Designing a minibinder for an ECF sigma factor

The surface this binder covers is mostly helical, a mixture of aromatic, aliphatic and charged side chains on a Pedobacter RNA polymerase sigma-70 factor of the ECF subfamily. The binder is an 87-residue helical miniprotein.

Target sequence (possibly a single domain): MFQEIIAGLGARDERIQERIYVHYWGYLMGISTRYFKDRNAAKEVVNDSFMKAFKTMYDFRHDHNLIDFQKTFKAWLAKITVRTALDRIRASKSVLSYVDEYEEGTVGYVEVEEKLFAEDILKLLHGIPDLHRTVFNLYEIEGFSHDEIASLLTIPVSSSRTYLTRAKQKLRELYKKSIEITDGIS

Starting binder: MDFDEDDDDEAFALFLRMARLILQIIDFFFEVAGNFDAGSPEIQEERRKYARALKRLRRDPRFRRVISERQRRHARRILERLDRLAR

Folding the sequences together gives this model.
């Protein structure tokens, strides 16, 4: 599959778009649901992200081995998805447009039944404010540097550090409550 | 079952390390399922790295206290899936 994607990028072959969509849908949904509790909002962000990616992906350069290409291309898609999520978060105070042009994303994506830990962290993330959650996701989960986060959010680097500290404090408080409830059951 | 403030910080830190590692392993399974020969040296080295890291966290003396039984079962199933990829 990735050899076909690399070849299609070099030939500017649009037939690889479906392969990319089917392969990456579940991955981008995993990213998007860390930012949005509402699954419809998450799906809309994923679809918008693919539309943006398909417009520019033929300019994506790859002269690395297969493993480096896969990680670099995935990281690029993740950045587009995160930016799209942030644009929607900022726009949430205005009239939302629907973006349900394509619903095939659920077909062919990989469901991993072993995601229970991920669901636990998602519950905590959905309990803190949007920007705190966003900075935590970008830094602790996605692996962006504070400089990169500052660029993505158009905020000072010092603000990115502050948001992370506050996000961790809020998440710790929620985690302590979840442990106290669980221990009370045992 | 009140934790000291220092113990709570360590408990949360352990939970975060485990959660991040599990997310990375799920991401790895996604990569393997999509395209790669699971037997390739690069994939097997990455598998070994994740398996070692998960085993190390599961051996932490605080693991049973901090990580719930449901989460511990999940971590075990993840490790078993990693071991199956060795074949």
């Amino acid at each position: 599959m990735f050899q076909e994607i690399i070849a299609g990028l070099g030939a500017r072959d649009e037939r690889i778009q479906e392969r990319i969509y089917v392969h990456y849908w579940g991955y981008l949904m995993g990213i998007s649901t860390r930012y949005f509790k509402d699954r419809n909002a998450a799906k809309e962000v994923v679809n918008d992200s693919f539309m943006k990616a398909f417009k520019t992906m033929y300019d994506f350069r790859h002269d690395h081995n297969l493993i480096d290409f896969q990680k670099t291309f995935k990281a690029w898609l993740a950045k587009i998805t995160v930016r799209t999520a942030l644009d929607r978060i900022r726009a949430s105070k205005s009239v939302l447009s629907y973006v349900d042009e394509y619903e095939e994303g659920t077909v062919g994506y990989v469901e991993v039944e072993e995601k229970l830990f991920a669901e636990d962290i998602l519950k905590l993330l959905h309990g803190i404010p949007d920007l705190h959650r966003t900075v935590f996701n970008l830094y602790e989960i996605e692996g962006f540097s504070h400089d990169e986060i500052a660029s993505l959010l158009t905020i000072p680097v010092s603000s990115s550090r502050t948001y992370l500290t506050r996000a961790k404090q809020k998440l710790r408080e929620l985690y302590k409550k979840s442990i106290e409830i669980t221990d009370g059951i045992s | 079952m009140d934790f000291d403030e220092d113990d709570d910080d360590e408990a949360f830190a352990l939970f975060l390390r485990m959660a991040r590692l599990i997310l990375q392993i799920i991401d790895f399974f996604f990569e393997v399922a999509g395209n790669f020969d699971a037997g390739s040296p690069e994939i097997q080295e990455e598998r070994r790295k994740y398996a070692r890291a998960l085993k190390r966290l599961r051996r932490d003396p605080r693991f049973r206290r901090v990580i719930s039984e449901r989460q511990r079962r999940h971590a075990r199933r993840i490790l078993e899936r990693l071991d199956r990829l060795a074949r």

All structures and verdicts here come from computation, not from measured binding. Each design is made from and compared with the reference, the best design so far, which stays in place unless a replacement is named.

1. What does F12D/E46R do? Binder Phe12 lies against target Leu171, Arg172 and Tyr175, while Glu46 grazes target Lys71. Prediction: this design is a poorer predicted binder, with no reliable placement on the target. Aspartate probably cannot replace a ring on a largely nonpolar patch, though the charge reversal at 46 may also matter.

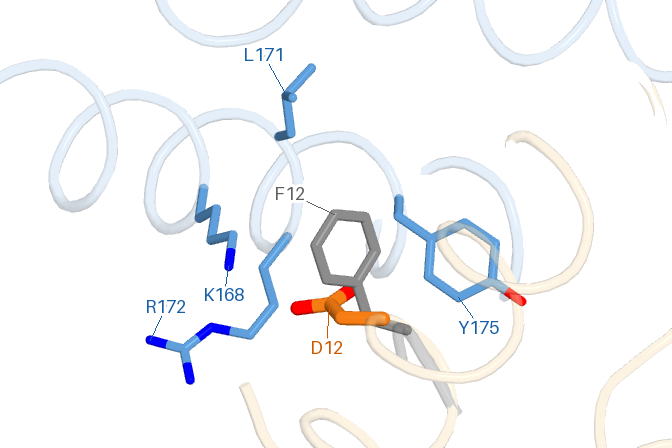
F12D, overlaid on the earlier pose near target Leu171, Arg172 and Tyr175, with the old side chain gray, the new orange and target residues blue. These views use one predicted model apiece and draw its polar contacts as dashes; some don't hold up in repeat predictions, and the text doesn't count them.

2. How does M18L/D27A fare? Binder Met18 rests on target Phe117; Asp27 touches target Tyr27 and forms a salt bridge with Lys74. Prediction: it is predicted to bind far more tightly and becomes the reference. Leu18 keeps the Phe117 contact, and Ala27 only brushes target Tyr27 and Arg34. The binder shifts, bringing its Ile22 onto target Ala118 and its Glu46 to target Lys74. A smaller, uncharged residue at 27 may allow better seating, but neither change is tested alone.

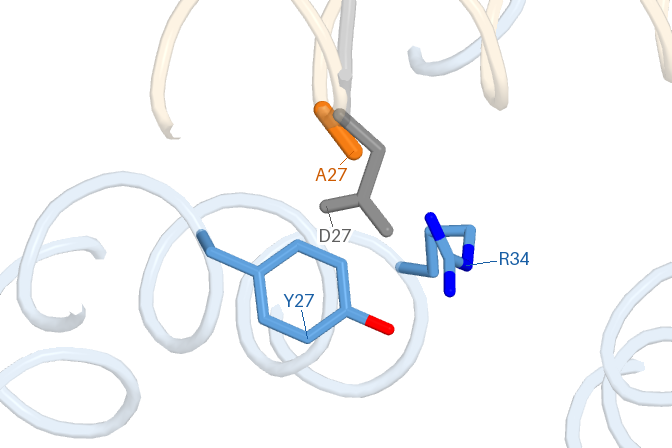
D27A near target Tyr27 and Arg34, with the old binder overlaid on the new pose.

3. What about A11M/R20K? Binder Ala11 skims target Tyr175, and Arg20 hydrogen-bonds to the backbone of target Glu140. Prediction: the pair is predicted to be harmless, with no real gain. Met11 still only skims Tyr175, and Lys20 preserves both the positive charge and the hydrogen bond.

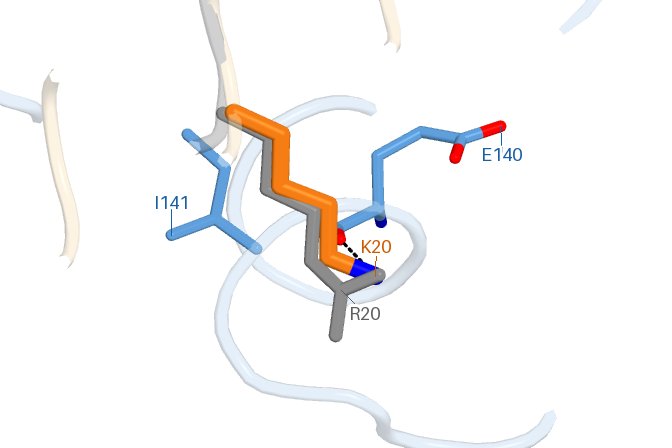
R20K beside target Glu140 and Ile141.

4. What happens with A11M/H74S? Binder Ala11 is again at the edge of target Tyr175, and His74 leans on target Leu116 and Phe117. Prediction: this is a better predicted binder and the new reference. Ser74 touches Phe117 and hydrogen-bonds to the target backbone at Glu113, Glu114 and Phe117. Since Met11 brought no evident gain in design 3, the small hydroxyl side chain is the likelier cause.

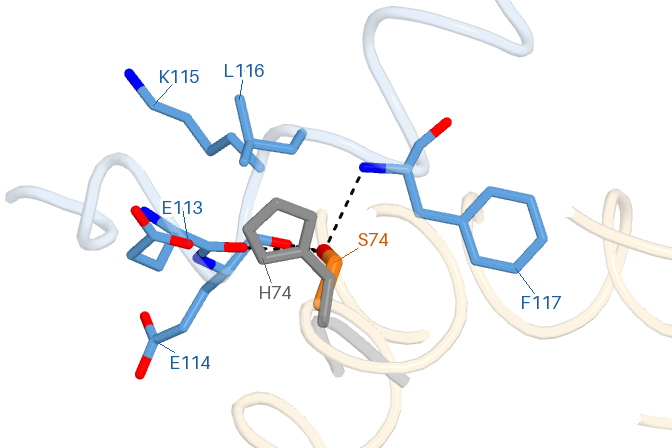
H74S beside target Glu113 through Phe117.

5. Where does F15Y/R72Y lead? Binder Phe15 sits against target Leu124 and Tyr175; Arg72 has no lasting target contact. Prediction: the design is predicted to bind more weakly. Tyr15 keeps the same partners and Tyr72 stays off the target, so the contacts offer little explanation. A hydroxyl may be unwelcome in the nonpolar surroundings of position 15.

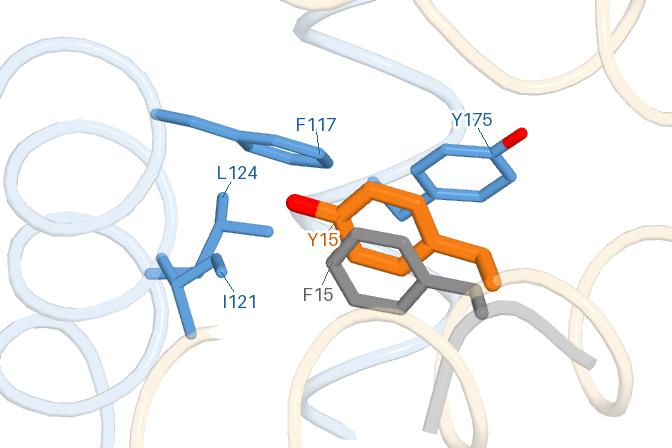
F15Y among target Phe117, Ile121, Leu124 and Tyr175.

6. How does F12I/F15M/E45M compare? Binder Phe12 touches target Lys168, Leu171, Arg172 and Tyr175, Phe15 touches Leu124 and Tyr175, and Glu45 grazes Lys71. Prediction: it is a much poorer predicted binder, without a dependable pose. The replacements for both rings are hydrophobic, which suggests that shape matters as well as greasiness, though Met45 may contribute.

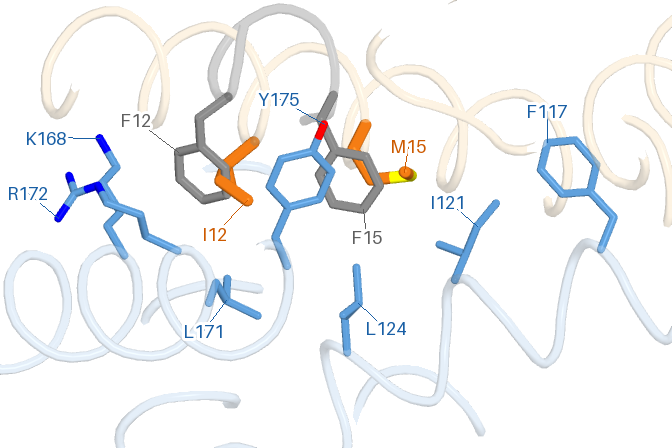
F12I/F15M near target Leu124, Leu171, Arg172 and Tyr175.

7. What follows from F36E/S40E? Binder Phe36 and Ser40 lie in a loop, neither in steady contact with the target. Prediction: the changes are predicted to be helpful, and this design becomes the reference. Glu36 remains off the target and Glu40 just reaches target Met1 and Phe2, too little to explain the gain.

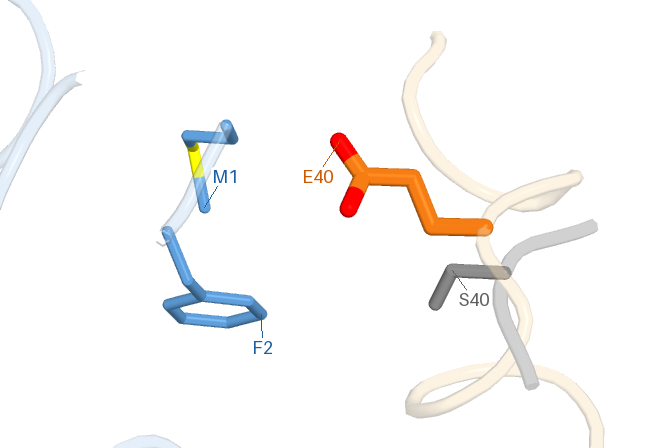
S40E near target Met1 and Phe2.

8. What is the effect of F15V/E46Q? Binder Phe15 contacts target Leu124 and Tyr175, while Glu46 pairs with target Lys74. Prediction: the design is predicted to bind far more weakly, and its placement is uncertain. Valine has less reach than phenylalanine and glutamine cannot form a salt bridge; either loss could be responsible.

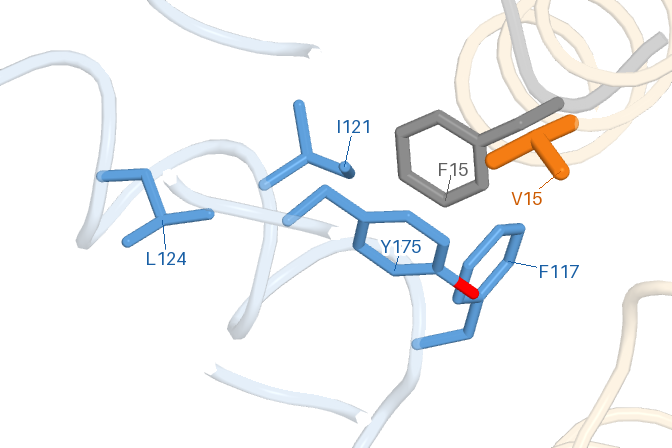
F15V near target Leu124 and Tyr175.

9. And F15S/I22M? Alongside binder Phe15 on target Leu124 and Tyr175, Ile22 nestles against target Phe117, Ala118 and Ile121. Prediction: this pair is predicted to be very harmful, leaving no trustworthy pose. Serine offers little nonpolar surface, and flexible methionine may fit less snugly than branched isoleucine.

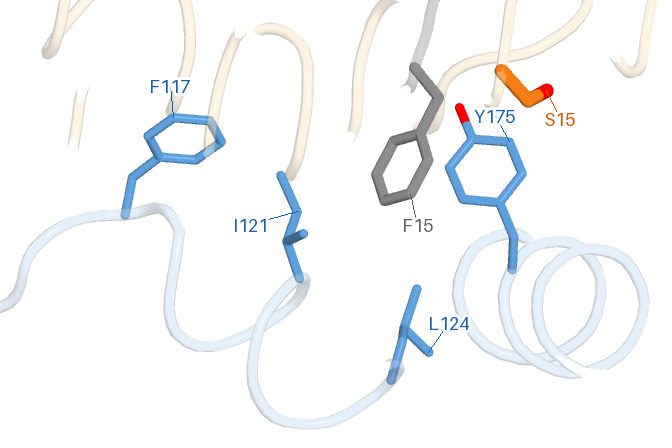
F15S near target Phe117, Ile121, Leu124 and Tyr175.

10. What comes of Q24I/I26H/E42F? Binder Gln24 brushes target Arg34 and Ile141, Ile26 rests on Ala118, and Glu42 touches Phe2 and Gln70. Prediction: a better predicted binder results and takes over as the reference. Ile24 has no steady partner, and His26 stays on Ala118. Phe42 lies against target Ile67, Gln70 and Lys71, and binder Pro41 also reaches Ile67. The ring plausibly suits Ile67 and the hydrocarbon stem of Lys71, though it is not tested alone.

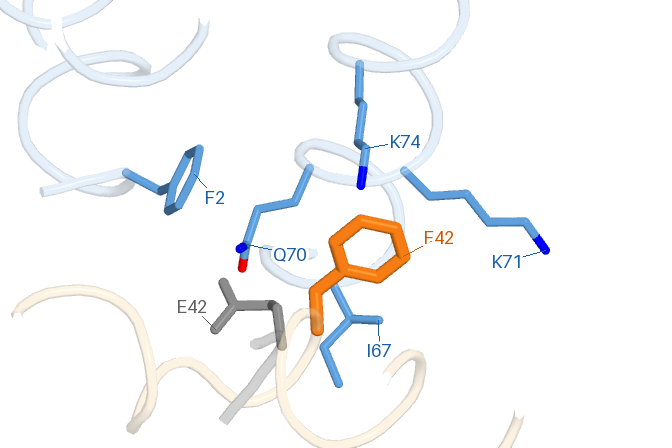
E42F near target Ile67, Gln70 and Lys71.

11. How does R20K/F30G turn out? Binder Arg20 bonds to the target's Glu140 backbone and touches Ile141; Phe30 covers target Gly26 and Val110. Prediction: the changes are predicted to be harmless, leaving the reference in place. Lys20 forms a salt bridge with Glu140, while Gly30 hardly touches target Gly26 and Tyr27. Binder Ala33 and Arg81 also lose target Tyr109, so this edge of the interface appears forgiving.

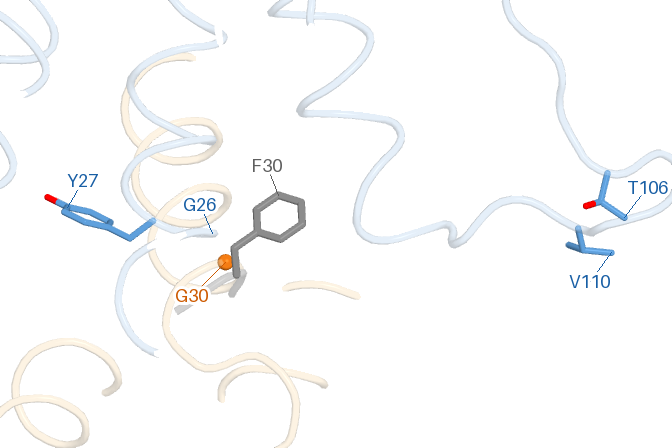
F30G near target Gly26, Tyr27 and Val110.

12. What does L16Q/E40I bring? Binder Leu16 contacts target Phe136 and Lys168, and Glu40 now rests on target Phe2. Prediction: the design is predicted to bind much more weakly, with no credible pose. A polar amide is probably a poor partner for Phe136, although the loop change could share the blame.

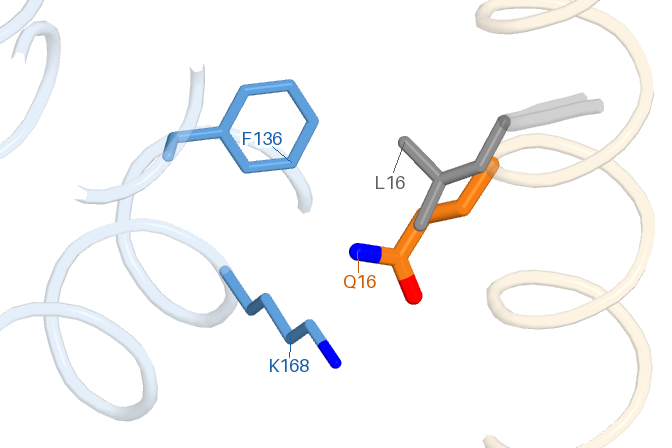
L16Q near target Phe136 and Lys168.

13. What about L18M/R77A/D83E? Binder Leu18 now only grazes target Phe117, Arg77 pairs with Glu113 and touches Glu114, and Asp83 has no steady partner. Prediction: the combination is predicted to be harmful. Met18 regains contact with Phe117 and Glu83 stays off the target. Ala77 touches both glutamates but cannot offset their charge, making the lost salt bridge a likely cause.

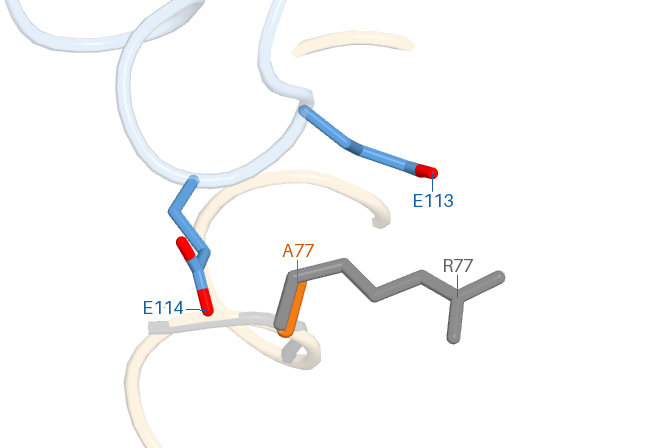
R77A beside target Glu113 and Glu114.

14. How does I22K/F42Q do? Binder Ile22 sits on target Phe117, Ala118 and Ile121, and Phe42 on Ile67, Gln70 and Lys71. Prediction: it is a far poorer predicted binder. Lys22 gains a salt bridge with target Asp120 and a hydrogen bond to the Phe117 backbone, while Gln42 retains only Gln70. The pose moves, and binder Phe12 loses target Tyr175. The new polar bonds apparently cannot repay the lost nonpolar packing.

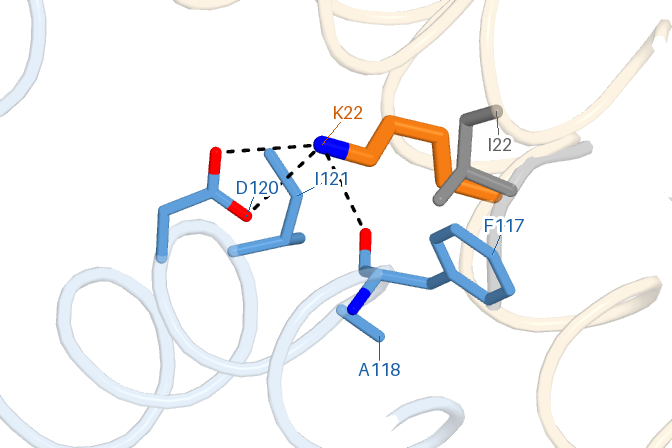
I22K among target Phe117, Ala118, Asp120 and Ile121.

15. What happens with E40S/F42E, which restores both starting residues? Binder Glu40 touches target Phe2, and Phe42 touches Ile67, Gln70 and Lys71. Prediction: the reversal is predicted to be very harmful. Ser40 merely brushes Gln70, and Glu42 keeps Ile67 and Gln70 but loses Lys71. Together with designs 10 and 14, this suggests a preference for a ring at 42, though Glu40 may count too.

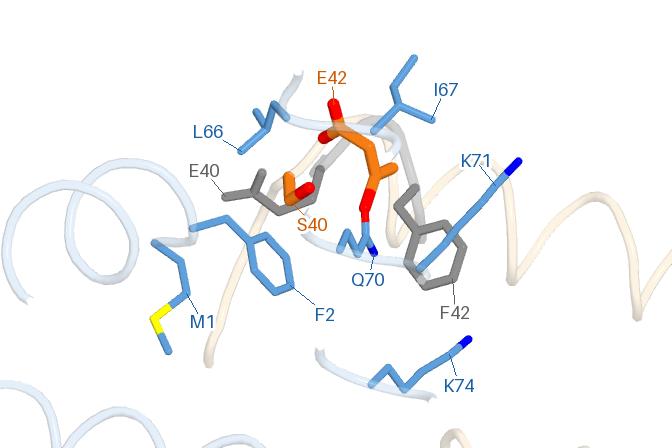
E40S/F42E near target Phe2, Ile67, Gln70 and Lys71.

16. Where does M11F/A19M land? Binder Met11 skims target Tyr175, and Ala19 lies against target Ile121. Prediction: it is predicted to bind far more weakly and has no reliable pose. Alanine already reaches Ile121, so methionine may crowd the interface, though an effect of Phe11 cannot be excluded.

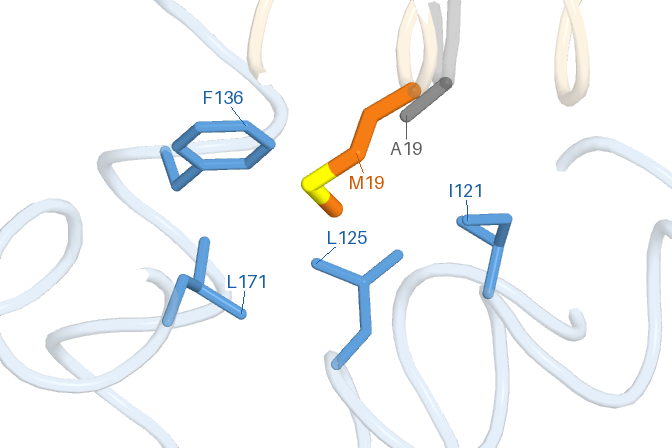
A19M near target Ile121, Leu125, Phe136 and Leu171.

17. What does L16Y/L23F/D37Q do? Binder Leu16 touches target Phe136 and Lys168, Leu23 fits among Arg34, Ala118, Ile121 and Leu122, and Asp37 hydrogen-bonds to His23. Prediction: this is a much poorer predicted binder, again with uncertain placement. The rings may be too bulky for spaces that leucine fills, and glutamine may disturb the bond to His23.

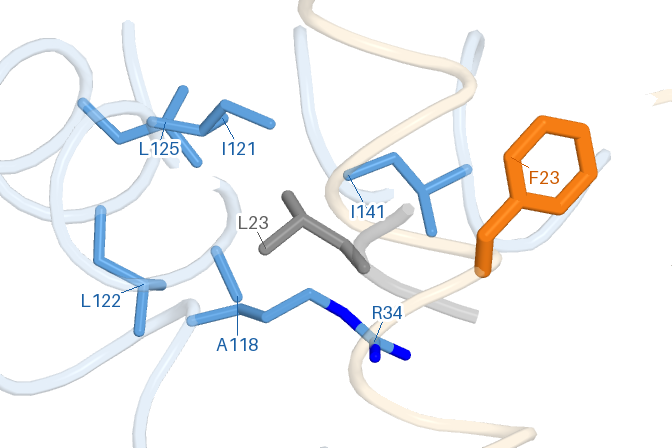
L23F, overlaid on the earlier pose, among target Arg34, Ala118, Ile121 and Leu122.

The best overall is design 10, carrying A11M/M18L/Q24I/I26H/D27A/F36E/S40E/E42F/H74S. It is a far better predicted binder than the start, and its interface is modelled with confidence.

Final binder: MDFDEDDDDEMFALFLRLARLILIIHAFFFEVAGNEDAGEPFIQEERRKYARALKRLRRDPRFRRVISERQRRSARRILERLDRLAR

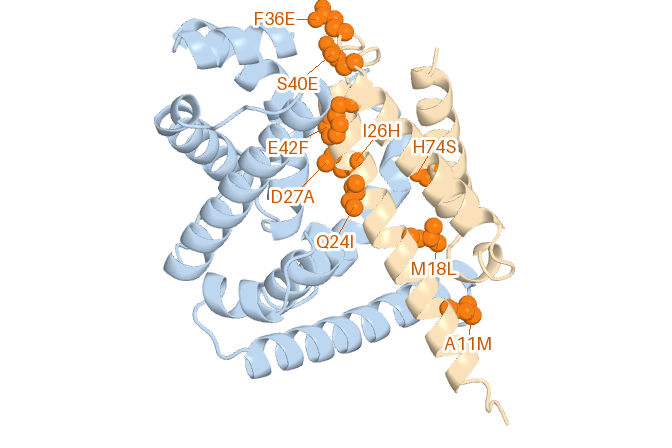
The final complex, with the target pale blue, the binder pale orange and side chains that differ from the start as orange spheres.

What does this target want? Because changes come in groups, each preference is an inference. The predictions favor a close-fitting nonpolar face on the binder's first helix: Phe12 and Phe15 around target Tyr175, Leu16 on target Phe136, and small Ala19 with aliphatic Ile22 and Leu23 around target Ile121. They also favor alanine at binder position 27, a ring at 42 against target Ile67 and Lys71, and serine at 74 to bond with the target backbone.

Around this core, the predictions favor complementary charges: binder Glu46 for target Lys74, and binder Arg77 for target Glu113. Binder position 20 accepts arginine or lysine, and position 30 seems able to lose its ring. They argue against replacing Phe12 or Phe15, putting polar side chains at 16, 22 or 42, and adding bulk at 16, 19 or 23.